# A nanobody interface with a phage gp6-like head-tail connector protein

The target is a phage gp6-like head-tail connector protein.

Target sequence: MELYVTLEEVKKSIPGYVDYGKDDDRLTRLIKAAQSNLEKRLQRPLSDDGCLSDEGKLDEALRTAIIVKVATLYDTTSEISYARPYNTGIVEDLITPFIKFRGGSEV

Starting nanobody, numbered sequentially along the chain: QVQLVESGGGLVQAGGSLRLSCAASGAGYEINLMTWFRQAPGKEREFVAAVLWNTGSTTYLPSVKGRFTISRDNAKNTVYLQMSSLKPEDTAVYYCGGLWFPLRRRGALHEYWGQGTQVTVSS

Here is the predicted structure of the unmutated complex.
Amino acid sequence: MELYVTLEEVKKSIPGYVDYGKDDDRLTRLIKAAQSNLEKRLQRPLSDDGCLSDEGKLDEALRTAIIVKVATLYDTTSEISYARPYNTGIVEDLITPFIKFRGGSEV
Amino acid sequence: QVQLVESGGGLVQAGGSLRLSCAASGAGYEINLMTWFRQAPGKEREFVAAVLWNTGSTTYLPSVKGRFTISRDNAKNTVYLQMSSLKPEDTAVYYCGGLWFPLRRRGALHEYWGQGTQVTVSS
């Protein structure tokens, strides 16, 4: 799975984060989980042209959503949050333009 | 708890400029993301711009990119939306919103919204 955000960006976005060099594997797994969850919500892979900017990189709105979701998942008490595939209202509105709607008429 | 107060809205001619401000107050939280949304009468709320607080990374609605700039002042816990080349289609109530992490209680992000400020762009 391609990662669309860096560990450095993610670490900077976690409140109070101190980097002791021991979280890279965990944060990588959380990035993958956040990306997978986002793809399920969007009904499309993040590699779809509709998710990319004019430069062929993942749209900044989707990158922002990934970073925010990883920050939420990183909190050790947020293991309960892993069972809740729920976005906040702000995150949901941020990603809504990228949701692929599939009516029963698409064959 | 967090309170958000928007200011800077008003009436402006097409092609003009406005700067919106959103001051955040409250203790026990750290800002994660600050956003601007807008809602015109009879339309759904629309994302406009966001900034990740710690990195300064920004994102924009495509139709405002190049015309609007979101920025932050970390010392004042204030986010700004500089709007230029305004069009009548930009007429809406503009809302500041944000996501905060509680400092003492672990858990999901907390979402807070301001009351909104009216922007009216006349032809």
């Amino acid at each position: 799975m391609e990662l669309y955000v860096t560990l450095e960006e993610v670490k900077k976005s976690i409140p109070g984060y101190v980097d002791y060099g021991k979280d890279d594997d965990r944060l990588t797994r959380l990035i993958k989980a956040a990306q997978s969850n986002l793809e399920k919500r969007l009904q499309r892979p993040l590699s779809d042209d509709g998710c990319l900017s004019d430069e062929g990189k993942l749209d900044e709105a989707l990158r922002t959503a990934i970073i925010v979701k990883v920050a939420t998942l990183y909190d050790t008490t947020s293991e309960i949050s892993y069972a809740r595939p729920y976005n906040t209202g702000i995150v949901e509105d941020l990603i809504t333009p990228f949701i692929k709607f599939r009516g029963g008429s698409e064959v | 708890q967090v309170q958000l107060v928007e200011s800077g809205g008003g009436l402006v001619q097409a092609g003009g400029s406005l700067r919106l401000s959103c001051a955040a107050s409250g203790a026990g939280y750290e800002i994660n993301l600050m956003t601007w949304f807008r809602q015109a009468p009879g339309k759904e709320r629309e994302f406009v711009a966001a900034v990740l607080w710690n990195t300064g990374s920004t994102t924009y609605l495509p139709s405002v990119k190049g015309r609007f700039t979101i920025s932050r002042d970390n010392a004042k816990n204030t986010v700004y939306l500089q709007m230029s080349s305004l069009k009548p289609e930009d007429t809406a109530v503009y809302y500041c919103g944000g996501l905060w992490f509680p400092l003492r209680r672990r858990g999901a992000l907390h979402e807070y919204w301001g009351q909104g400020t009216q922007v009216t762009v006349s032809s």

All structures and outcomes described here come from computation, and none reflects a measured affinity.

## CDR1 and the surface around target S13

Trial 1 introduces N32F in the nanobody's CDR1, where N32 forms a hydrogen bond to the backbone of target S13. The variant is built from the starting design, which serves as the template until a better design replaces it. Toward the target, the variant is predicted to be the stronger binder, and it becomes the template. F32 lies against target S13, P15, I67, V68 and A71. Burying a ring among these mostly nonpolar residues probably repays the lost hydrogen bond.

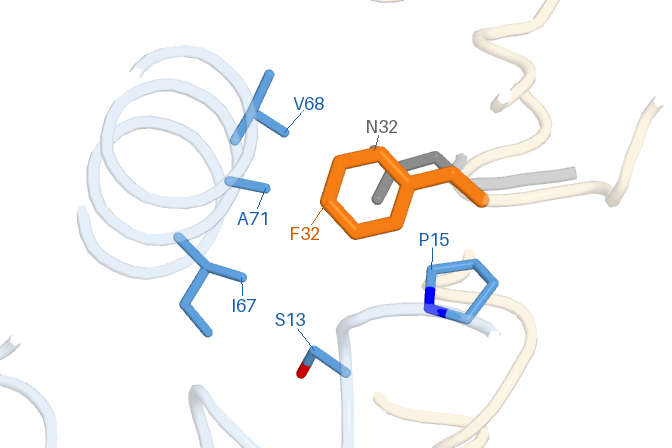
N32F beside target S13, P15, I67, V68 and A71, with the old side chain gray, the new one orange and target residues blue, as in every close-up. Dashes in these pictures mark polar contacts in a single prediction; only those that persist from model to model count as bonds in the text.

Trial 2 makes the mutation F32V, replacing the ring that spans target S13, P15, I67, V68 and A71. In the predictions, F32V appears to compromise binding. V32 retains only P15, which suggests that valine, although hydrophobic, is too short to fill the site.

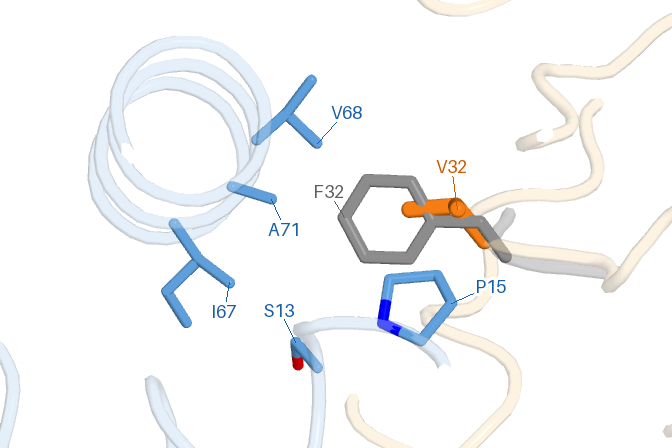
F32V with target S13, P15, I67, V68 and A71.

Trial 3, F32Y, adds a hydroxyl to the same ring, amid the same target residues. It seems from the model that this variant binds less strongly than the template. Y32 forms hydrogen bonds to target S13 and the backbone of I67, but no longer packs on P15. Nanobody L99 and F101 also lose target V68 and A71, respectively. A polar tip may be costly to accommodate here even when it finds partners.

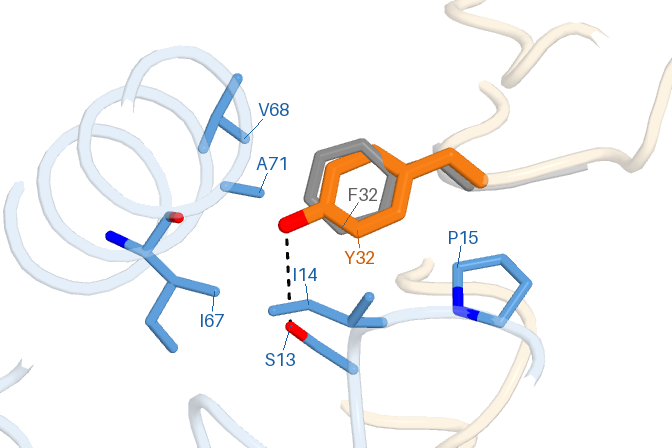
F32Y with target S13, I14, P15, I67, V68 and A71.

## CDR2 and its neighbouring loops

Trial 4 introduces N54Q in CDR2. N54 bonds to the backbone of target K12 and rests against S13. The mutation is predicted to make binding weaker. Q54 touches target S13 and P15 without the hydrogen bond, and nanobody E111 loses its bonds to the backbone of target G89 and I90. The extra methylene probably puts the amide out of register with its partner.

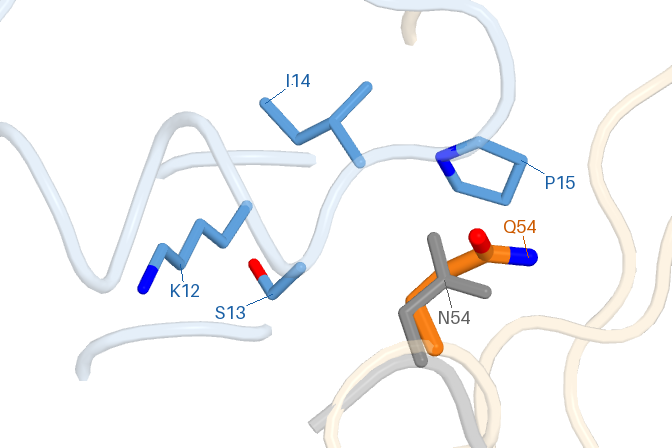
N54Q with target K12, S13, I14 and P15.

Trial 5 combines I31V+G107E. Nanobody I31 only grazes target P15, and G107, in CDR3, only grazes D75. Built from the template, the variant is predicted to be neither a stronger nor a weaker binder, and the template stays. Both new residues remain marginal to the interface, which may explain why even an acid near target D75 is tolerated.

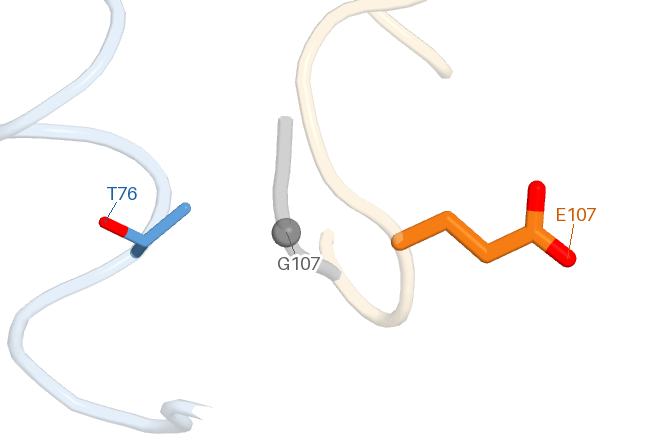
G107E with target T76.

Trial 6 tests L33W+T59I. Nanobody L33 lightly brushes target T64, V68 and I90, while T59 lies against E60 and A61 and bonds to the A61 backbone. By the computation, the pair appears to compromise binding severely. W33 reaches target V68, I90 and L94, and I59 meets A61, T64 and L94. However, the hydrogen bond at position 59 disappears, as do those from nanobody E111 to target G89 and I90. The added bulk may displace these polar contacts, though neither mutation can be blamed alone.

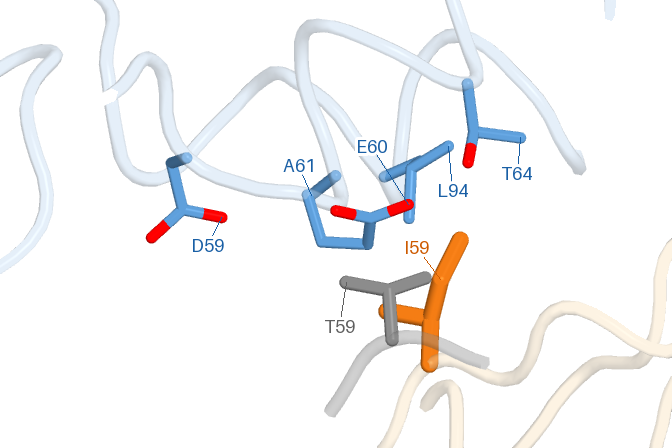
T59I with target D59, E60, A61, T64 and L94.

Trial 7 makes L52I, at a CDR2 leucine that sits on target T64 and I67. It seems that the modelled variant binds about as strongly as the template, and it is not carried forward. I52 keeps I67 and trades T64 for S13, apparently an even exchange between nonpolar side chains of equal size.

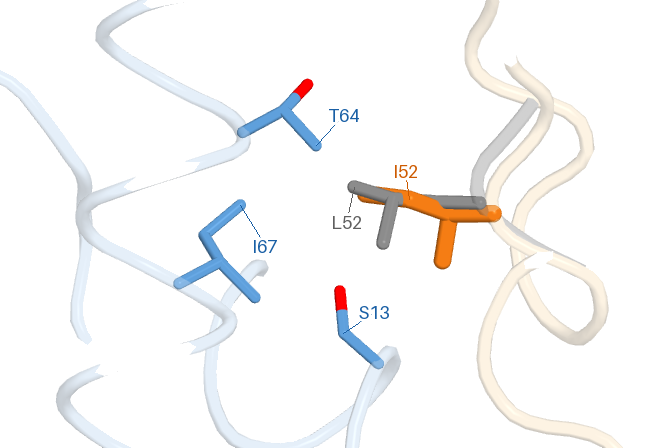
L52I with target S13, T64 and I67.

Trial 8, L52H, puts an imidazole in place of the leucine on target T64 and I67. L52H makes predicted binding much weaker. H52 retains only I67, and nanobody T59 loses its hold on target A61. New contacts elsewhere, including a bond from nanobody N54 to the target I14 backbone, do not compensate. A polar ring is probably expensive to bury here.

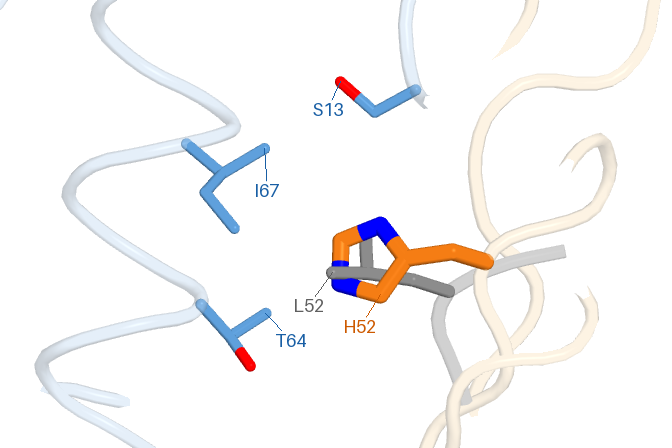
L52H with target S13, T64 and I67.

Trial 9 introduces T55I, where the threonine lies against target K12 and S13. This variant of the template is computed to be neither stronger nor weaker toward the target, and it is set aside. I55 touches the same residues, so the threonine hydroxyl seems dispensable and the extra nonpolar surface of little use.

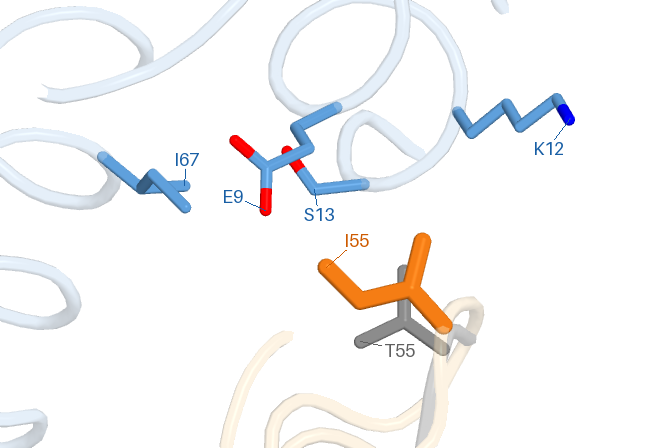
T55I with target E9, K12, S13 and I67.

Trial 10 combines L52N+F101L. Nanobody L52 covers target T64 and I67, and F101, in CDR3, covers P15, A71 and D75. According to the predictions, the pair appears to compromise binding greatly. N52 touches only target S13, and L101 only P15. Both positions give up contact with the target's helical surface, a plausible cause, although their shares cannot be separated.

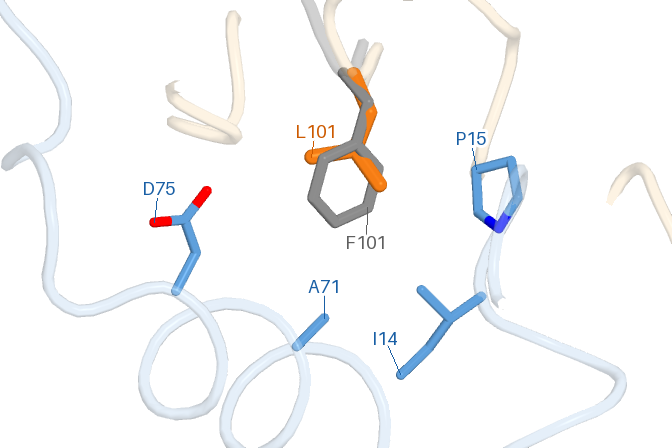
F101L with target I14, P15, A71 and D75.

Trial 11 tests L33T+R106M. Nanobody L33 has only glancing contact with target T64, V68 and I90, as R106 does with D75. It seems from the model that the variant binds far less strongly than the template. T33 still skims V68 and I90, M106 has no persistent partner, and nanobody N54 leaves target S13. These small changes do not explain so large an effect. Lost support for the loops or lost attraction to the acidic D75 might contribute.

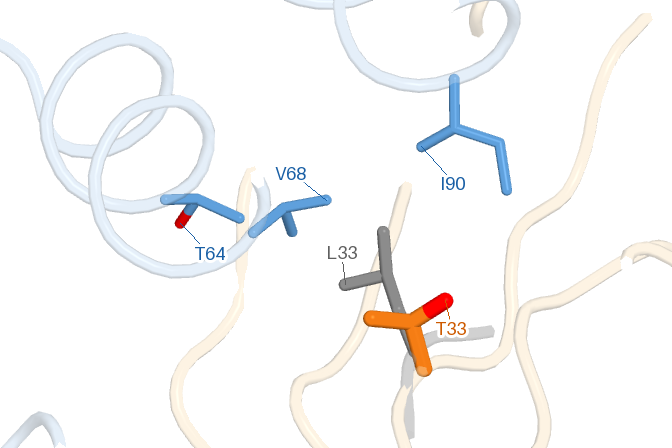
L33T with target T64, V68 and I90.

## The surface from target K12 to I67

Trial 12 introduces L52F+W100F. Nanobody L52 rests on target T64 and I67, whereas W100 makes no lasting contact with the target. Together the mutations make predicted binding stronger, and this design becomes the template. F52 spans target S13, T64 and I67, uniting the contacts seen with leucine and isoleucine. Nanobody L33, F37 and F47 gain target T64, L94 and A61, respectively, while F32 loses I67 and T59 loses A61. Fuller nonpolar packing at position 52 is the likely reason, but F100, though also out of contact, could act through the shape of CDR3.

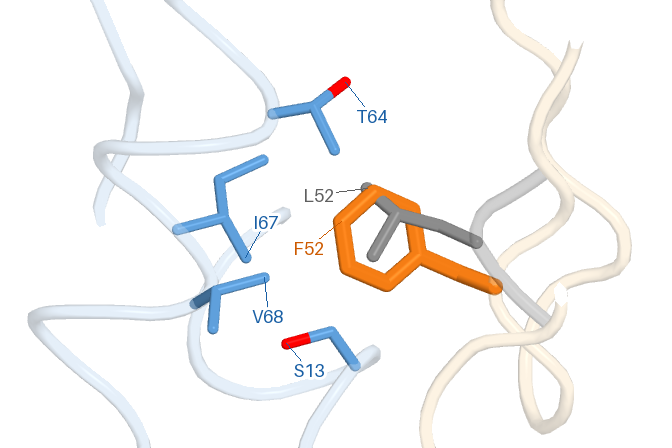
L52F with target S13, T64, I67 and V68.

Trial 13 returns to F32Y, with F32 now lying against target S13, P15, V68 and A71. The variant, built from the new template, is predicted to be the weaker binder. Y32 keeps the same neighbours without forming a hydrogen bond, and nanobody E30 loses target P15. As tyrosine falls short of phenylalanine in both backgrounds, the site appears to prefer a ring without a hydroxyl.

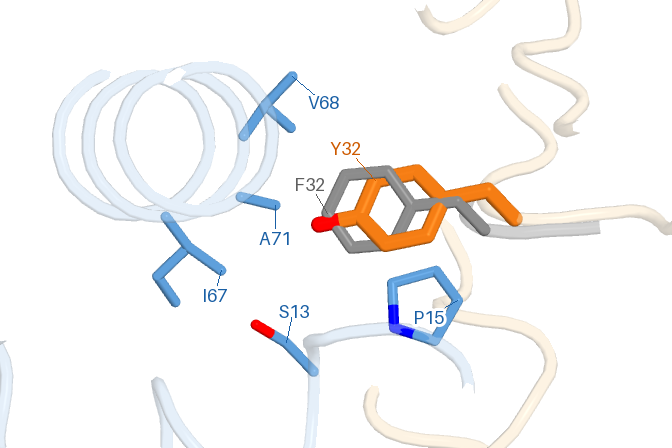
F32Y with target S13, P15, I67, V68 and A71.

Trial 14 combines I31V+N54G. Nanobody I31 just brushes target P15, and N54 now bonds to the backbone of both K12 and I14. In the computation, the pair appears to compromise binding. Neither new residue keeps a stable contact. Since I31V was tolerated alongside G107E, and N54Q was unfavorable alone, loss of the asparagine's hydrogen bonds is the likelier cause.

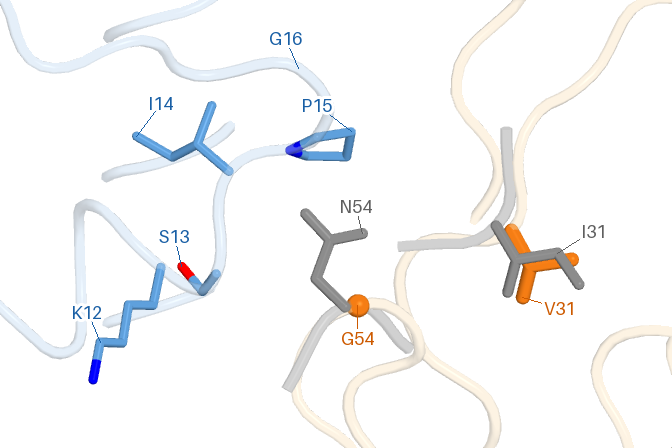
N54G and I31V with target K12, S13, I14, P15 and G16.

## The helical face around target T64 and I90

Trial 15 tests T35L+L109T. Nanobody T35 makes faint contact with target I90, and L109 with V68 and T72. It seems that the modelled variant binds less strongly than the template. L35 packs against I90, T109 only skims T72, and nanobody L33 loses target T64. Crowding at position 35 or reduced nonpolar cover at 109 could be responsible.

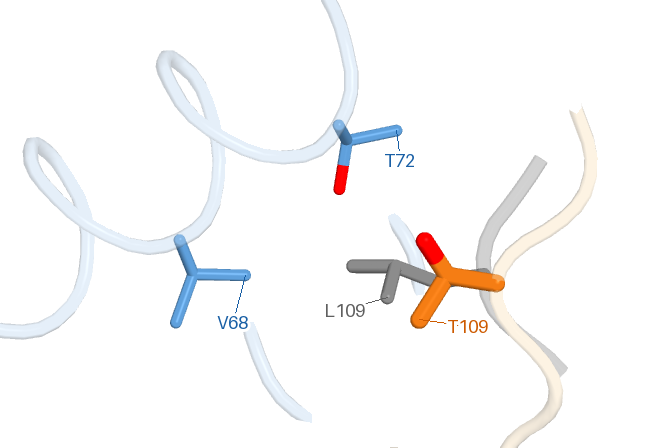
L109T with target V68 and T72.

Trial 16 introduces F52R, replacing the ring on target S13, T64 and I67. F52R is predicted to make binding much weaker. R52 forms salt bridges with target E9 and E60 and a hydrogen bond to T64, but also approaches the positively charged R63. Nanobody F37 and F47 lose target L94 and A61, and N54 loses its bond to I14. The salt bridges probably cannot offset repulsion, desolvation and disturbed packing.

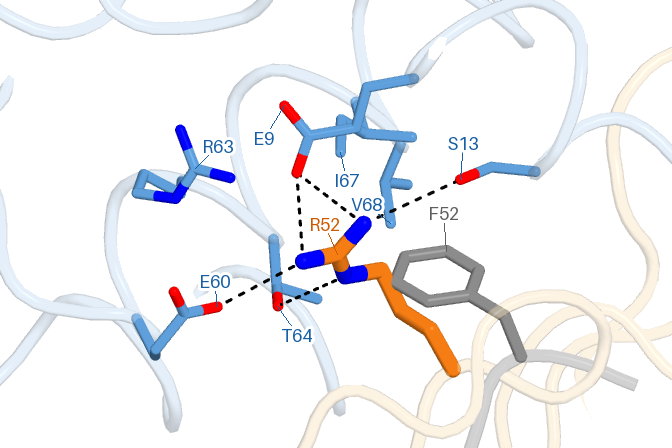
F52R with target E9, S13, E60, R63, T64, I67 and V68.

Trial 17 combines F52H+T59Q. Nanobody F52 covers target S13, T64 and I67, while T59 touches E60 and now bonds to T64. Compared with the template, the variant is predicted to be by far the weaker binder. The nanobody docks differently, with H52 against target E92 and bonded to T96, and Q59 against T96 and P97. The shift suggests that the original site has become less favorable. This agrees with L52H, although T59Q may share the responsibility.

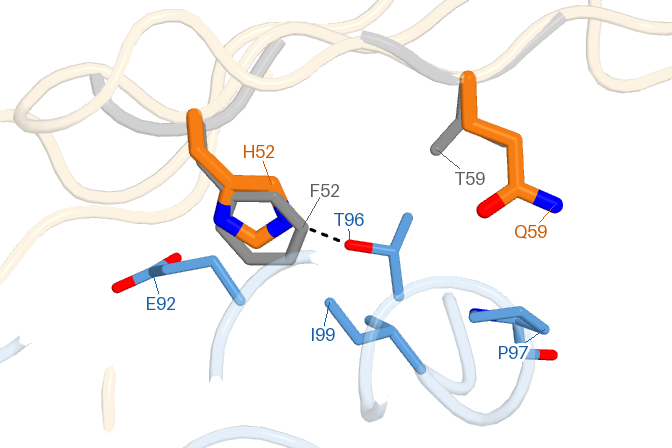
F52H and T59Q with target E92, T96, P97 and I99, the old binder being laid onto the new pose.

Trial 18 makes T35F, at the threonine that lightly touches target I90. By the predictions, T35F appears to compromise binding. F35 packs against I90, but nanobody W113 loses its own contact with that residue. Consistent with the variant carrying T35L, a larger side chain here seems to compete for space that is already well used.

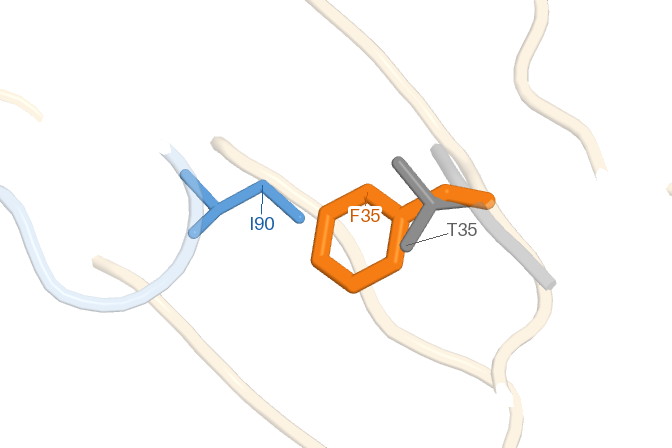
T35F with target I90.

Trial 19 introduces L99W in CDR3, where the leucine meets target V68, T88 and I90. It seems from the model that the variant binds far less strongly than the template. W99 keeps the same partners, nanobody L109 gains target T72, and N54 loses its bond to the target I14 backbone. The contacts hardly account for the size of the effect, though the indole may strain a space suited to leucine.

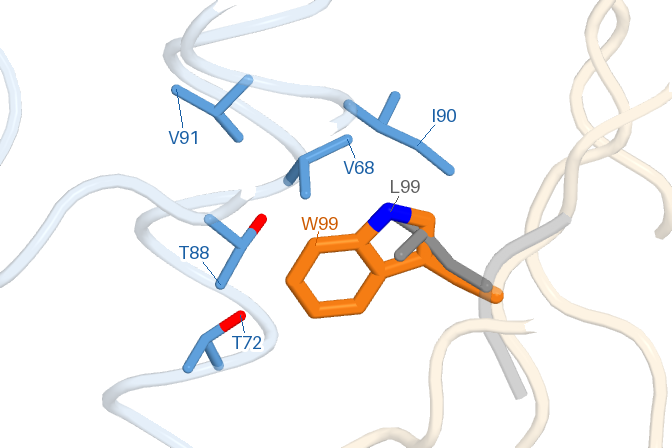
L99W with target V68, T72, T88, I90 and V91.

## The interface as a whole

The best design is the template from trial 12, carrying N32F+L52F+W100F. It is predicted to bind far more strongly than the starting nanobody, and its interface is modelled with confidence.

Its sequence is: QVQLVESGGGLVQAGGSLRLSCAASGAGYEIFLMTWFRQAPGKEREFVAAVFWNTGSTTYLPSVKGRFTISRDNAKNTVYLQMSSLKPEDTAVYYCGGLFFPLRRRGALHEYWGQGTQVTVSS

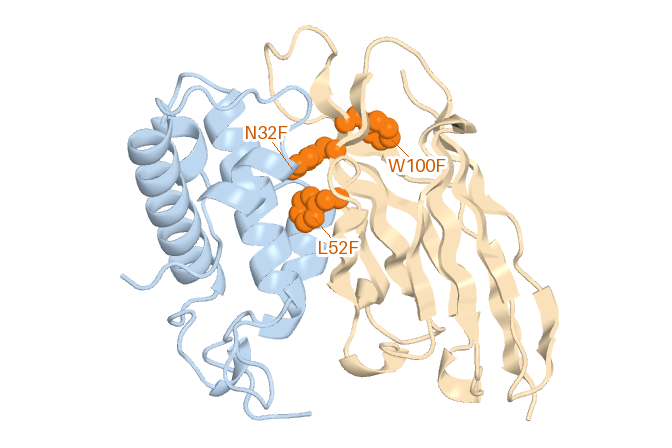
The whole final complex, with the target pale blue, the nanobody pale orange and the side chains that differ from the start as orange spheres.

The predictions favor nonpolar rings at nanobody positions 32 and 52. Phenylalanine at 32 covers target S13, P15, V68 and A71, and does better than asparagine, valine or tyrosine. Position 52, over target S13, T64 and I67, accepts leucine or isoleucine and does best with phenylalanine, although that gain comes together with W100F. Every polar or charged residue tried there belongs to a design with much weaker predicted binding.

Around these rings, the predictions favor keeping asparagine at 54 for the backbone of target K12 and I14, leucine at 99 against V68, T88 and I90, and a small residue at 35. L33, T59, F101, R106 and L109 also seem worth retaining, but are tested only in pairs. Nanobody E111, bonded to the backbone of target G89 and I90, and framework residues F37, R45, F47 and W113, which engage target A61, I90, D93 and L94, contribute to the modelled interface without having been mutated. Positions 31, 55 and 107 appear more permissive.

The changes to avoid, on these predictions, are polarity at 32 or 52, extra bulk at 35 or 99, and loss of the backbone hydrogen bonds at 54. What the target appears to want is nonpolar side chains sized to fit its surface, placed so that the surrounding hydrogen bonds stay intact.